# A nanobody against a transposase helix-turn-helix domain

## The starting design

The starting design is a nanobody (VHH) that sits across helices and loops of its target, a putative transposase helix-turn-helix domain-containing protein from Bacillales. All structures and effects here come from computation, not from experiment.

Target sequence: MKRAYLIEIKPTTEQISKIRQTIGVCRYIYNLYISKNKEVYESEGKFLSGYDFSKWLNNIHTKECDQWIKEVSSKAVKQAIMNGDKAFKRFFKGLSKFPRYKKRRSNM

Starting nanobody: QLQLVESGGGLVQAGGSLRLSCTASGSTDRMGWFRQGPGKEREFVAVITVSDGFTMYVDSVKGRFTISRDNAKNTLYLQMNSLKSEDTAVYYCAADDTRWDEEPYWGKGTRVTVSS

The two are predicted to dock like this:
Amino acid sequence: MKRAYLIEIKPTTEQISKIRQTIGVCRYIYNLYISKNKEVYESEGKFLSGYDFSKWLNNIHTKECDQWIKEVSSKAVKQAIMNGDKAFKRFFKGLSKFPRYKKRRSNM
Amino acid sequence: QLQLVESGGGLVQAGGSLRLSCTASGSTDRMGWFRQGPGKEREFVAVITVSDGFTMYVDSVKGRFTISRDNAKNTLYLQMNSLKSEDTAVYYCAADDTRWDEEPYWGKGTRVTVSS
């Protein structure tokens, strides 16, 4: 009886680590947008759009903090901000719940 | 499953005040008010987060309306002061819970009419 070799294309350990890093960054950015909005609303009474948050993130925050964000795909960061912006817009129209912080998933 | 019952609507003169109430039949995470005026789309008015008391208002009511909650009674309030004719609407209570769906629960609404 012949054994069949199955050639599997699996991500390397480094590729898996990079994918997990990107997912974690996107969750972090989404949560930061929600948190920053609450902070600014409480102090200034103003709501931050995704565009305003992106300007703050890129021009102020990452020059002093969280500089590692610059090393992750800018497309993934932009998408996370857009998802947060959409979540608030849907809430203001009554189409969804108030945005929640995203939690880290547990496989166990 | 979660039921929301609003009350407190009515007819009021411009400059007057009303207090709306909404009682929830079970646990909630966030509660809020939306309104729909004649010929208009439903719009956000105010929200309160049960756990930390964070509040947010639409700009047009800020400083005039106050959202609050009595946790022991599972009751949401909206104190509406300095009412204007543009505040005329059906006011809907909204609540969410910890479920993962995107749709909040809605009350049937209470009508507020502000006459000049």

Numbering is sequential along each chain and follows no antibody scheme. The binder's F34, F44 and V47 gather around target F91, while its F54 and M56 rest against target Y41. Nearby, an acidic binder loop beginning at D96 meets the target's positively charged K97 and R100. Each mutant is made from the running best and compared with it.

## W100→D

Swapping binder W100 for aspartate ranks better, and the swap is carried forward. Neither side chain holds a steady contact with the target, so direct contacts do not explain the gain. An extra negative charge may suit a loop that faces a basic surface.

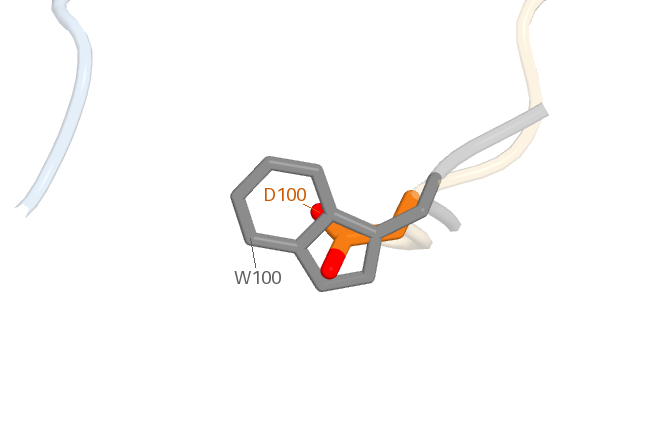
W100→D, with the old side chain gray and the new one orange; target residues, blue in close-ups, are too distant to be drawn here. Here and below, any dashes link polar atoms that lie close in one sampled model; only those that persist from model to model count as bonds in the text.

## V47→F and D101→Y

Together, V47→F and D101→Y score below the running best. Binder position 47 touches target F91 and F98 either way, so the larger ring finds no new partner. Binder D101 gives up its salt bridge to target K97, leaving the tyrosine with a backbone hydrogen bond. Crowding or the lost charge pair could be responsible.

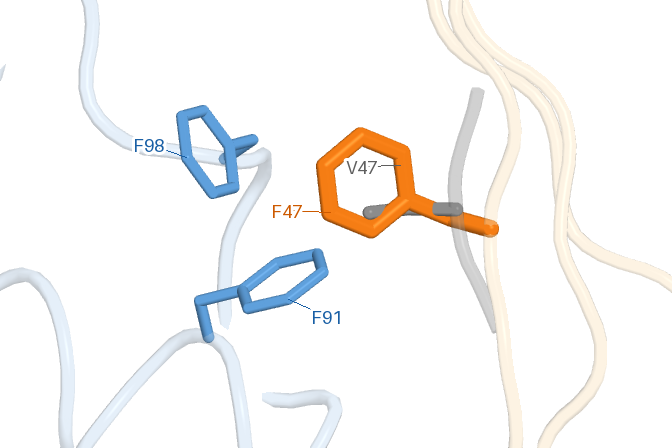
V47→F beside target F91 and F98.

## R30→Y and D96→L

The mutant with R30→Y and D96→L ranks far worse. Beforehand, binder R30 lies against target F98, close to the like charge of target R100, while binder D96 touches target K97 and hydrogen-bonds to the F98 backbone. The mutant cannot be placed reliably on the target, and neither swap can be blamed alone.

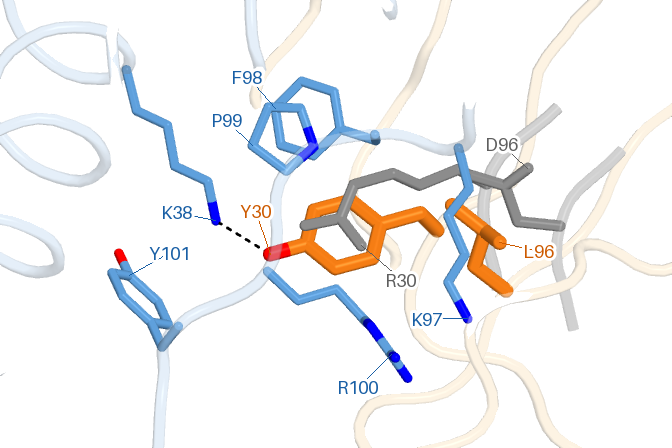
R30→Y and D96→L, with target residues including K97, F98 and R100.

## E103→W

E103→W is predicted to be very harmful. Binder E103 only grazes target K97, yet with tryptophan there is no dependable model of the complex. So slight a contact does not explain the loss; perhaps the bulky ring disturbs the shape of the binder loop.

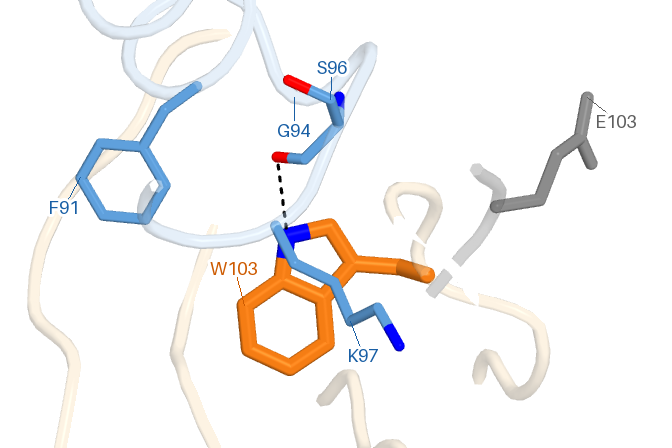
E103→W near target F91, G94, S96 and K97.

## D29→Y

D29→Y leaves the ranking about level and is not kept. Binder D29 forms a salt bridge with target R100, whereas tyrosine makes no lasting contact. The close approach of binder R30 to that same arginine also disappears, so a lost attraction and a relieved repulsion may cancel.

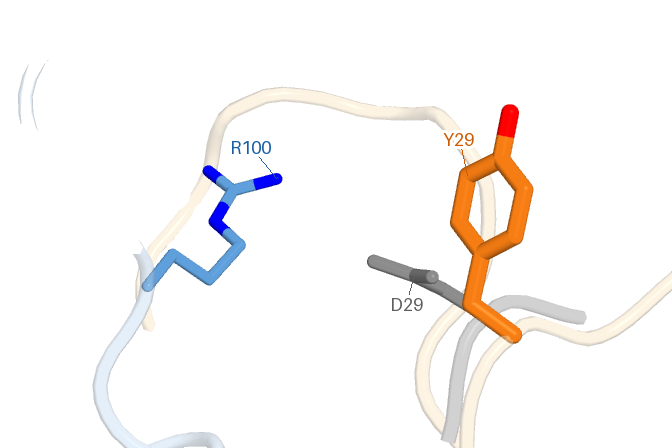
D29→Y with target R100.

## D96→R

The predicted effect of D96→R is strongly negative. Binder D96 lies against target K97 and hydrogen-bonds to the backbone of target F98, but the arginine mutant has no trustworthy placement. A long, positive side chain is plausibly unwelcome beside the target's K97 and R100.

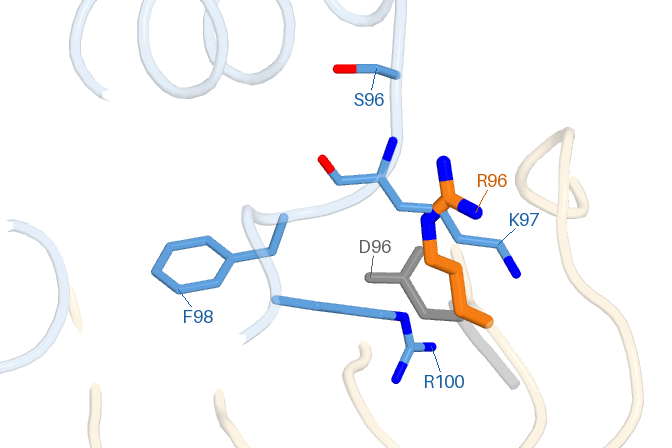
D96→R laid onto the earlier design's pose, with target S96, K97, F98 and R100.

## T55→R and P104→L

With T55→R and P104→L, the mutant scores above the running best, and both swaps are carried forward. Binder position 55 only brushes target Y41 before and after. At binder position 104, proline touches target S96 and K97, while leucine reaches target G94.

The surrounding contacts shift too. Binder D100 gains a salt bridge to target R100 as binder D29 loses one. Binder D97 moves its backbone hydrogen bond from target R100 to K97, and binder E102 loses a backbone bond to that lysine. Removing a rigid proline may let the loop settle differently, although the credit belongs to the pair.

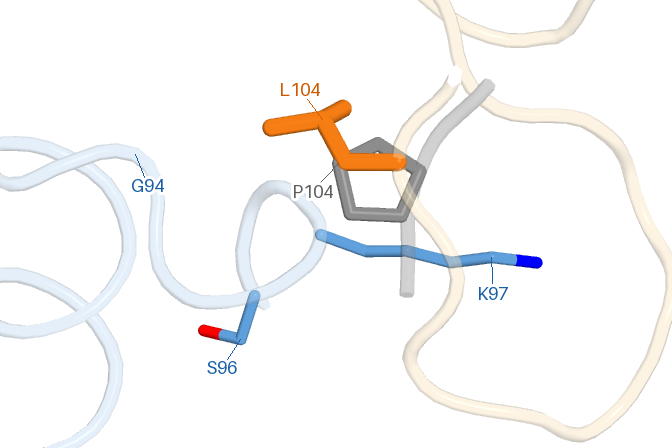
P104→L alongside target G94, S96 and K97.

## F54→M and R55→N

Combining F54→M with R55→N ranks far worse. In the running best, binder F54 lies across target K38, Y41 and E42, one face of a helix, while binder R55 hardly reaches Y41. The mutant's position is too uncertain to read contacts from. Flexible methionine may be a poor substitute for a flat ring, but the asparagine could also contribute.

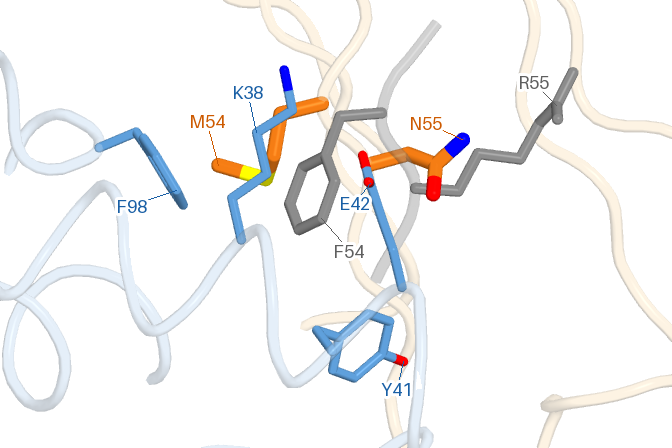
F54→M and R55→N with target K38, Y41, E42 and F98.

## F54→D and R55→V

F54→D with R55→V scores far below the running best, and again no reliable complex emerges. Aspartate removes the ring that covers the target helix and would bring negative charge near target E42. That is a plausible cost, though it cannot be separated from the effect of the valine.

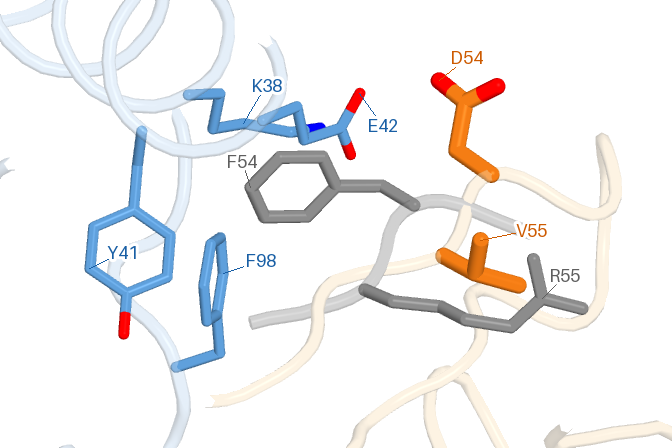
F54→D and R55→V with target K38, Y41, E42 and F98.

## D96→Y

D96→Y has a large negative predicted effect. The binder aspartate's contacts with target K97 and the F98 backbone give way to an unresolved arrangement. Tyrosine is neutral, so charge repulsion cannot be the whole story at this position. The site may need a short, acidic hydrogen-bond acceptor.

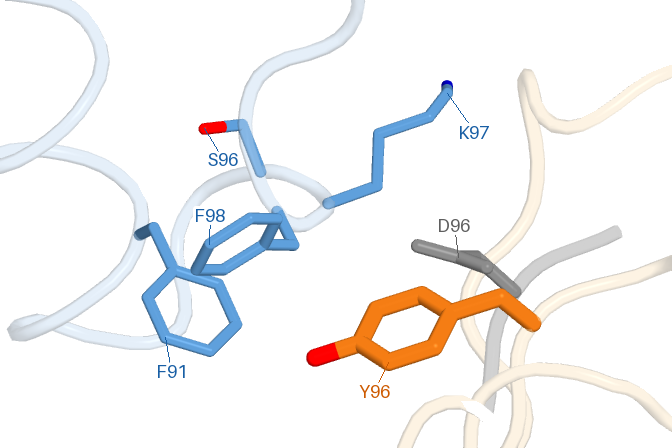
D96→Y among target F91, S96, K97 and F98.

## R30→N

R30→N is predicted to be helpful and joins the running best. Binder R30 presses against target F98 and R100; asparagine keeps only the F98 contact. Binder T49 and F54 now also reach target F98, and binder D101 gains a backbone hydrogen bond to target R100.

In exchange, binder F44 loses its backbone bond to target F92, and binder D100 its salt bridge to target R100. A smaller, neutral residue probably avoids repulsion between arginines and lets the binder close around the target's F98 ring.

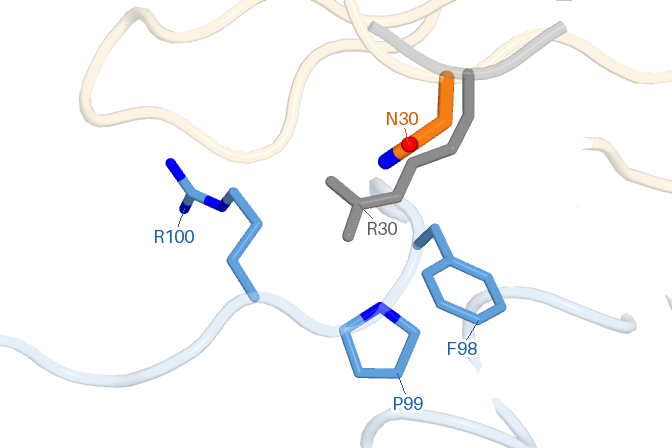
R30→N next to target F98, P99 and R100.

## F54→R and M56→Y

The pair F54→R and M56→Y ranks worse. Binder F54 touches target K38, Y41, E42 and F98. Arginine stays against K38, hydrogen-bonds to its backbone and forms a salt bridge with E42, but leaves both aromatic rings. At binder position 56, tyrosine keeps target Y41 and F47 while trading F92 for F98. Elsewhere, binder N30 loses target F98, and binder D29 and D96 gain salt bridges to target R100. The added charge pairs apparently fail to make up for what is lost.

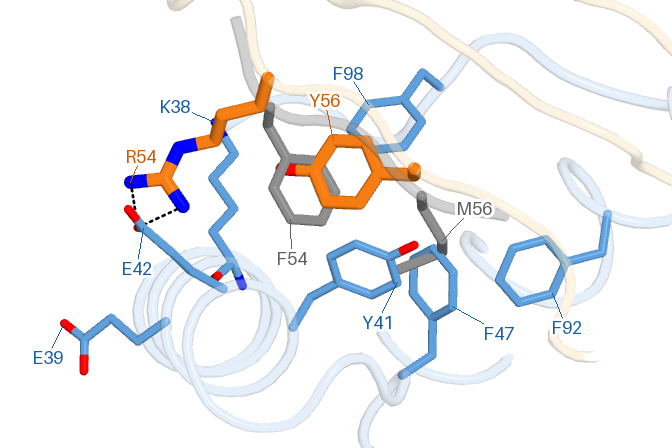
F54→R and M56→Y, with target residues including K38, Y41, E42, F47, F92 and F98.

## F54→R

On its own, F54→R also scores below the running best. The arginine touches target K38 and pairs with E42, but loses Y41 and F98. Binder M56 shifts from target F92 to F98, and binder K62 stops resting on target Y41. This swap is therefore enough to lower the ranking, which suggests that aromatic packing is worth more here than a salt bridge.

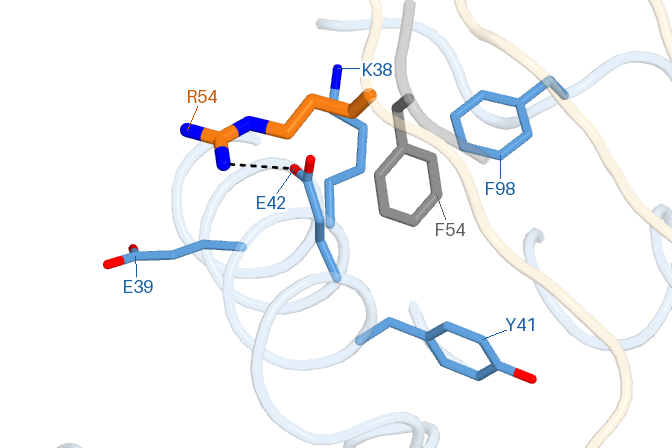
F54→R with target K38, E39, Y41, E42 and F98.

## T98→Q

T98→Q is predicted to be harmless, but brings no gain and is not kept. Both binder residues merely skim target K97 and R100, as expected of a peripheral position. Binder D96 loses its hydrogen bond to the target F98 backbone at no evident cost, so that bond alone is unlikely to explain the aspartate's importance.

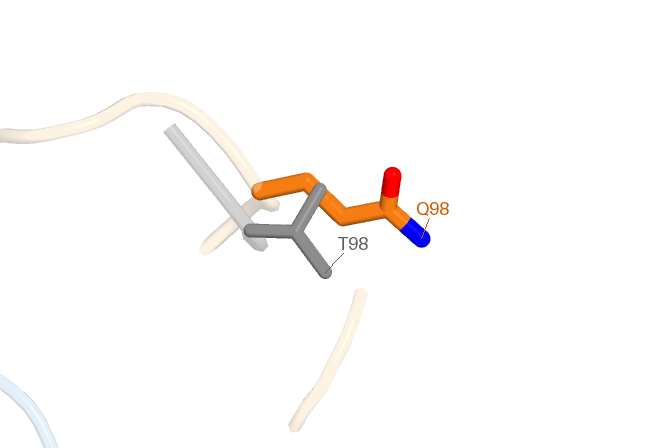
T98→Q, with no target residue near enough to be drawn.

## D101→G

After D101→G the ranking is about the same, and the aspartate stays. Glycine keeps a backbone hydrogen bond to target K97 but loses the salt bridge to it and the backbone bond to target R100. Binder D96 also loses its bond to target F98. A new backbone bond between binder E102 and target K97 may compensate. The D101 salt bridge looks dispensable, at least in this design.

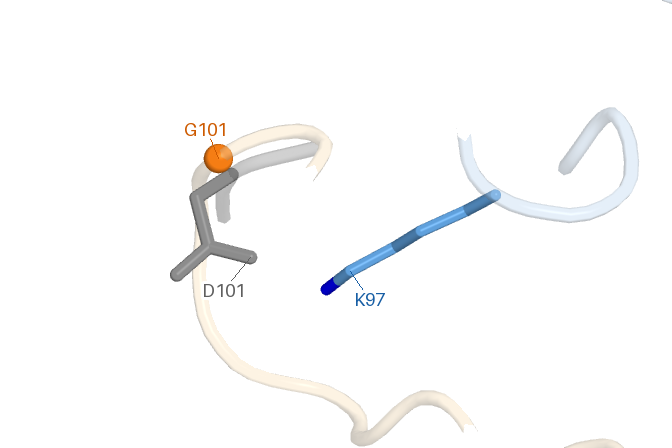
D101→G beside target K97.

## E103→Q

The predicted effect of E103→Q is neutral, leaving the running best unchanged. Glutamine, like glutamate, scarcely meets target K97, although binder D101 and E102 lose their bonds to target R100. This position seems not to need its charge, which points toward size or shape as the earlier problem with tryptophan.

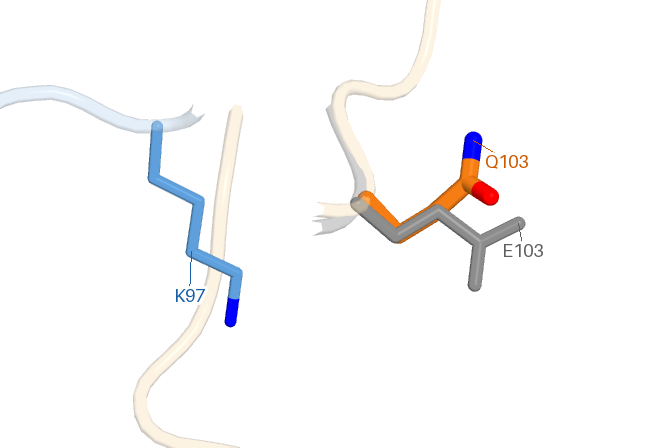
E103→Q beside target K97.

## D96→W

D96→W ranks far worse. Tryptophan touches target F91, S96 and K97, but lacks the aspartate's hydrogen bond to the F98 backbone. Binder D97 loses both its salt bridge and its backbone bond to target K97, and binder N30 leaves target F98, although binder D29 regains a salt bridge to target R100. The large ring seems to win its contacts at its neighbours' expense.

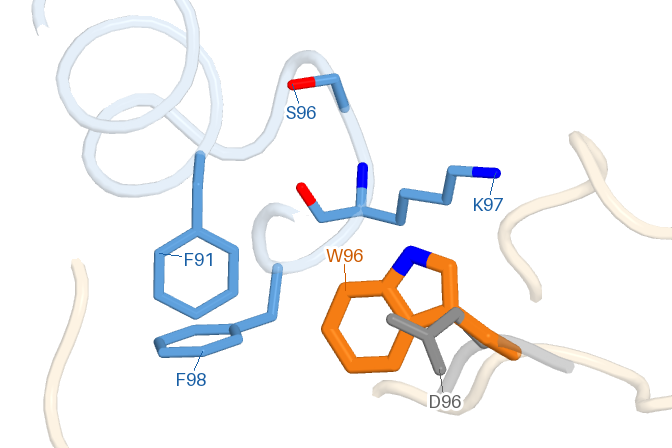
D96→W among target F91, S96, K97 and F98.

## The final design

The overall best carries W100→D, T55→R, P104→L and R30→N. It ranks far better than the start, and its interface is predicted with confidence.

Final sequence: QLQLVESGGGLVQAGGSLRLSCTASGSTDNMGWFRQGPGKEREFVAVITVSDGFRMYVDSVKGRFTISRDNAKNTLYLQMNSLKSEDTAVYYCAADDTRDDEELYWGKGTRVTVSS

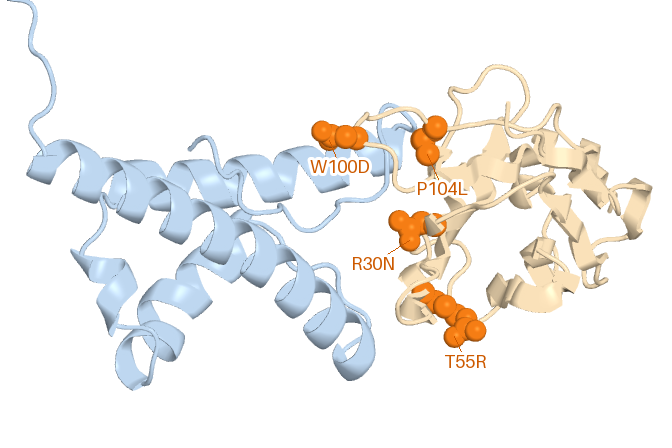
The whole final complex, with the target pale blue, the binder pale orange and the side chains that differ from the start as orange spheres.

## What this target wants from a binder

The predictions favor a hydrophobic surface against the target's Y41, F91, F92 and F98, supplied by binder F34, F44, V47, F54 and M56. They prefer phenylalanine at binder position 54, where every mutant without it ranks lower, even with a new salt bridge. At binder position 30, next to target F98 and R100, small, neutral asparagine is favored over arginine.

Against target K97 and R100, the predictions favor an acidic loop that also makes backbone hydrogen bonds. On the binder, this means keeping aspartate at 96, where bulky or positive replacements rank far worse, and using aspartate instead of tryptophan at 100. Binder L104 and R55 are supported only as a pair.

The binder has some freedom for tyrosine at 29, glutamine at 98 or 103, and glycine at 101, each tested separately. The changes to avoid, by these predictions, are large side chains at its position 96, tryptophan at 103 and loss of the ring at 54.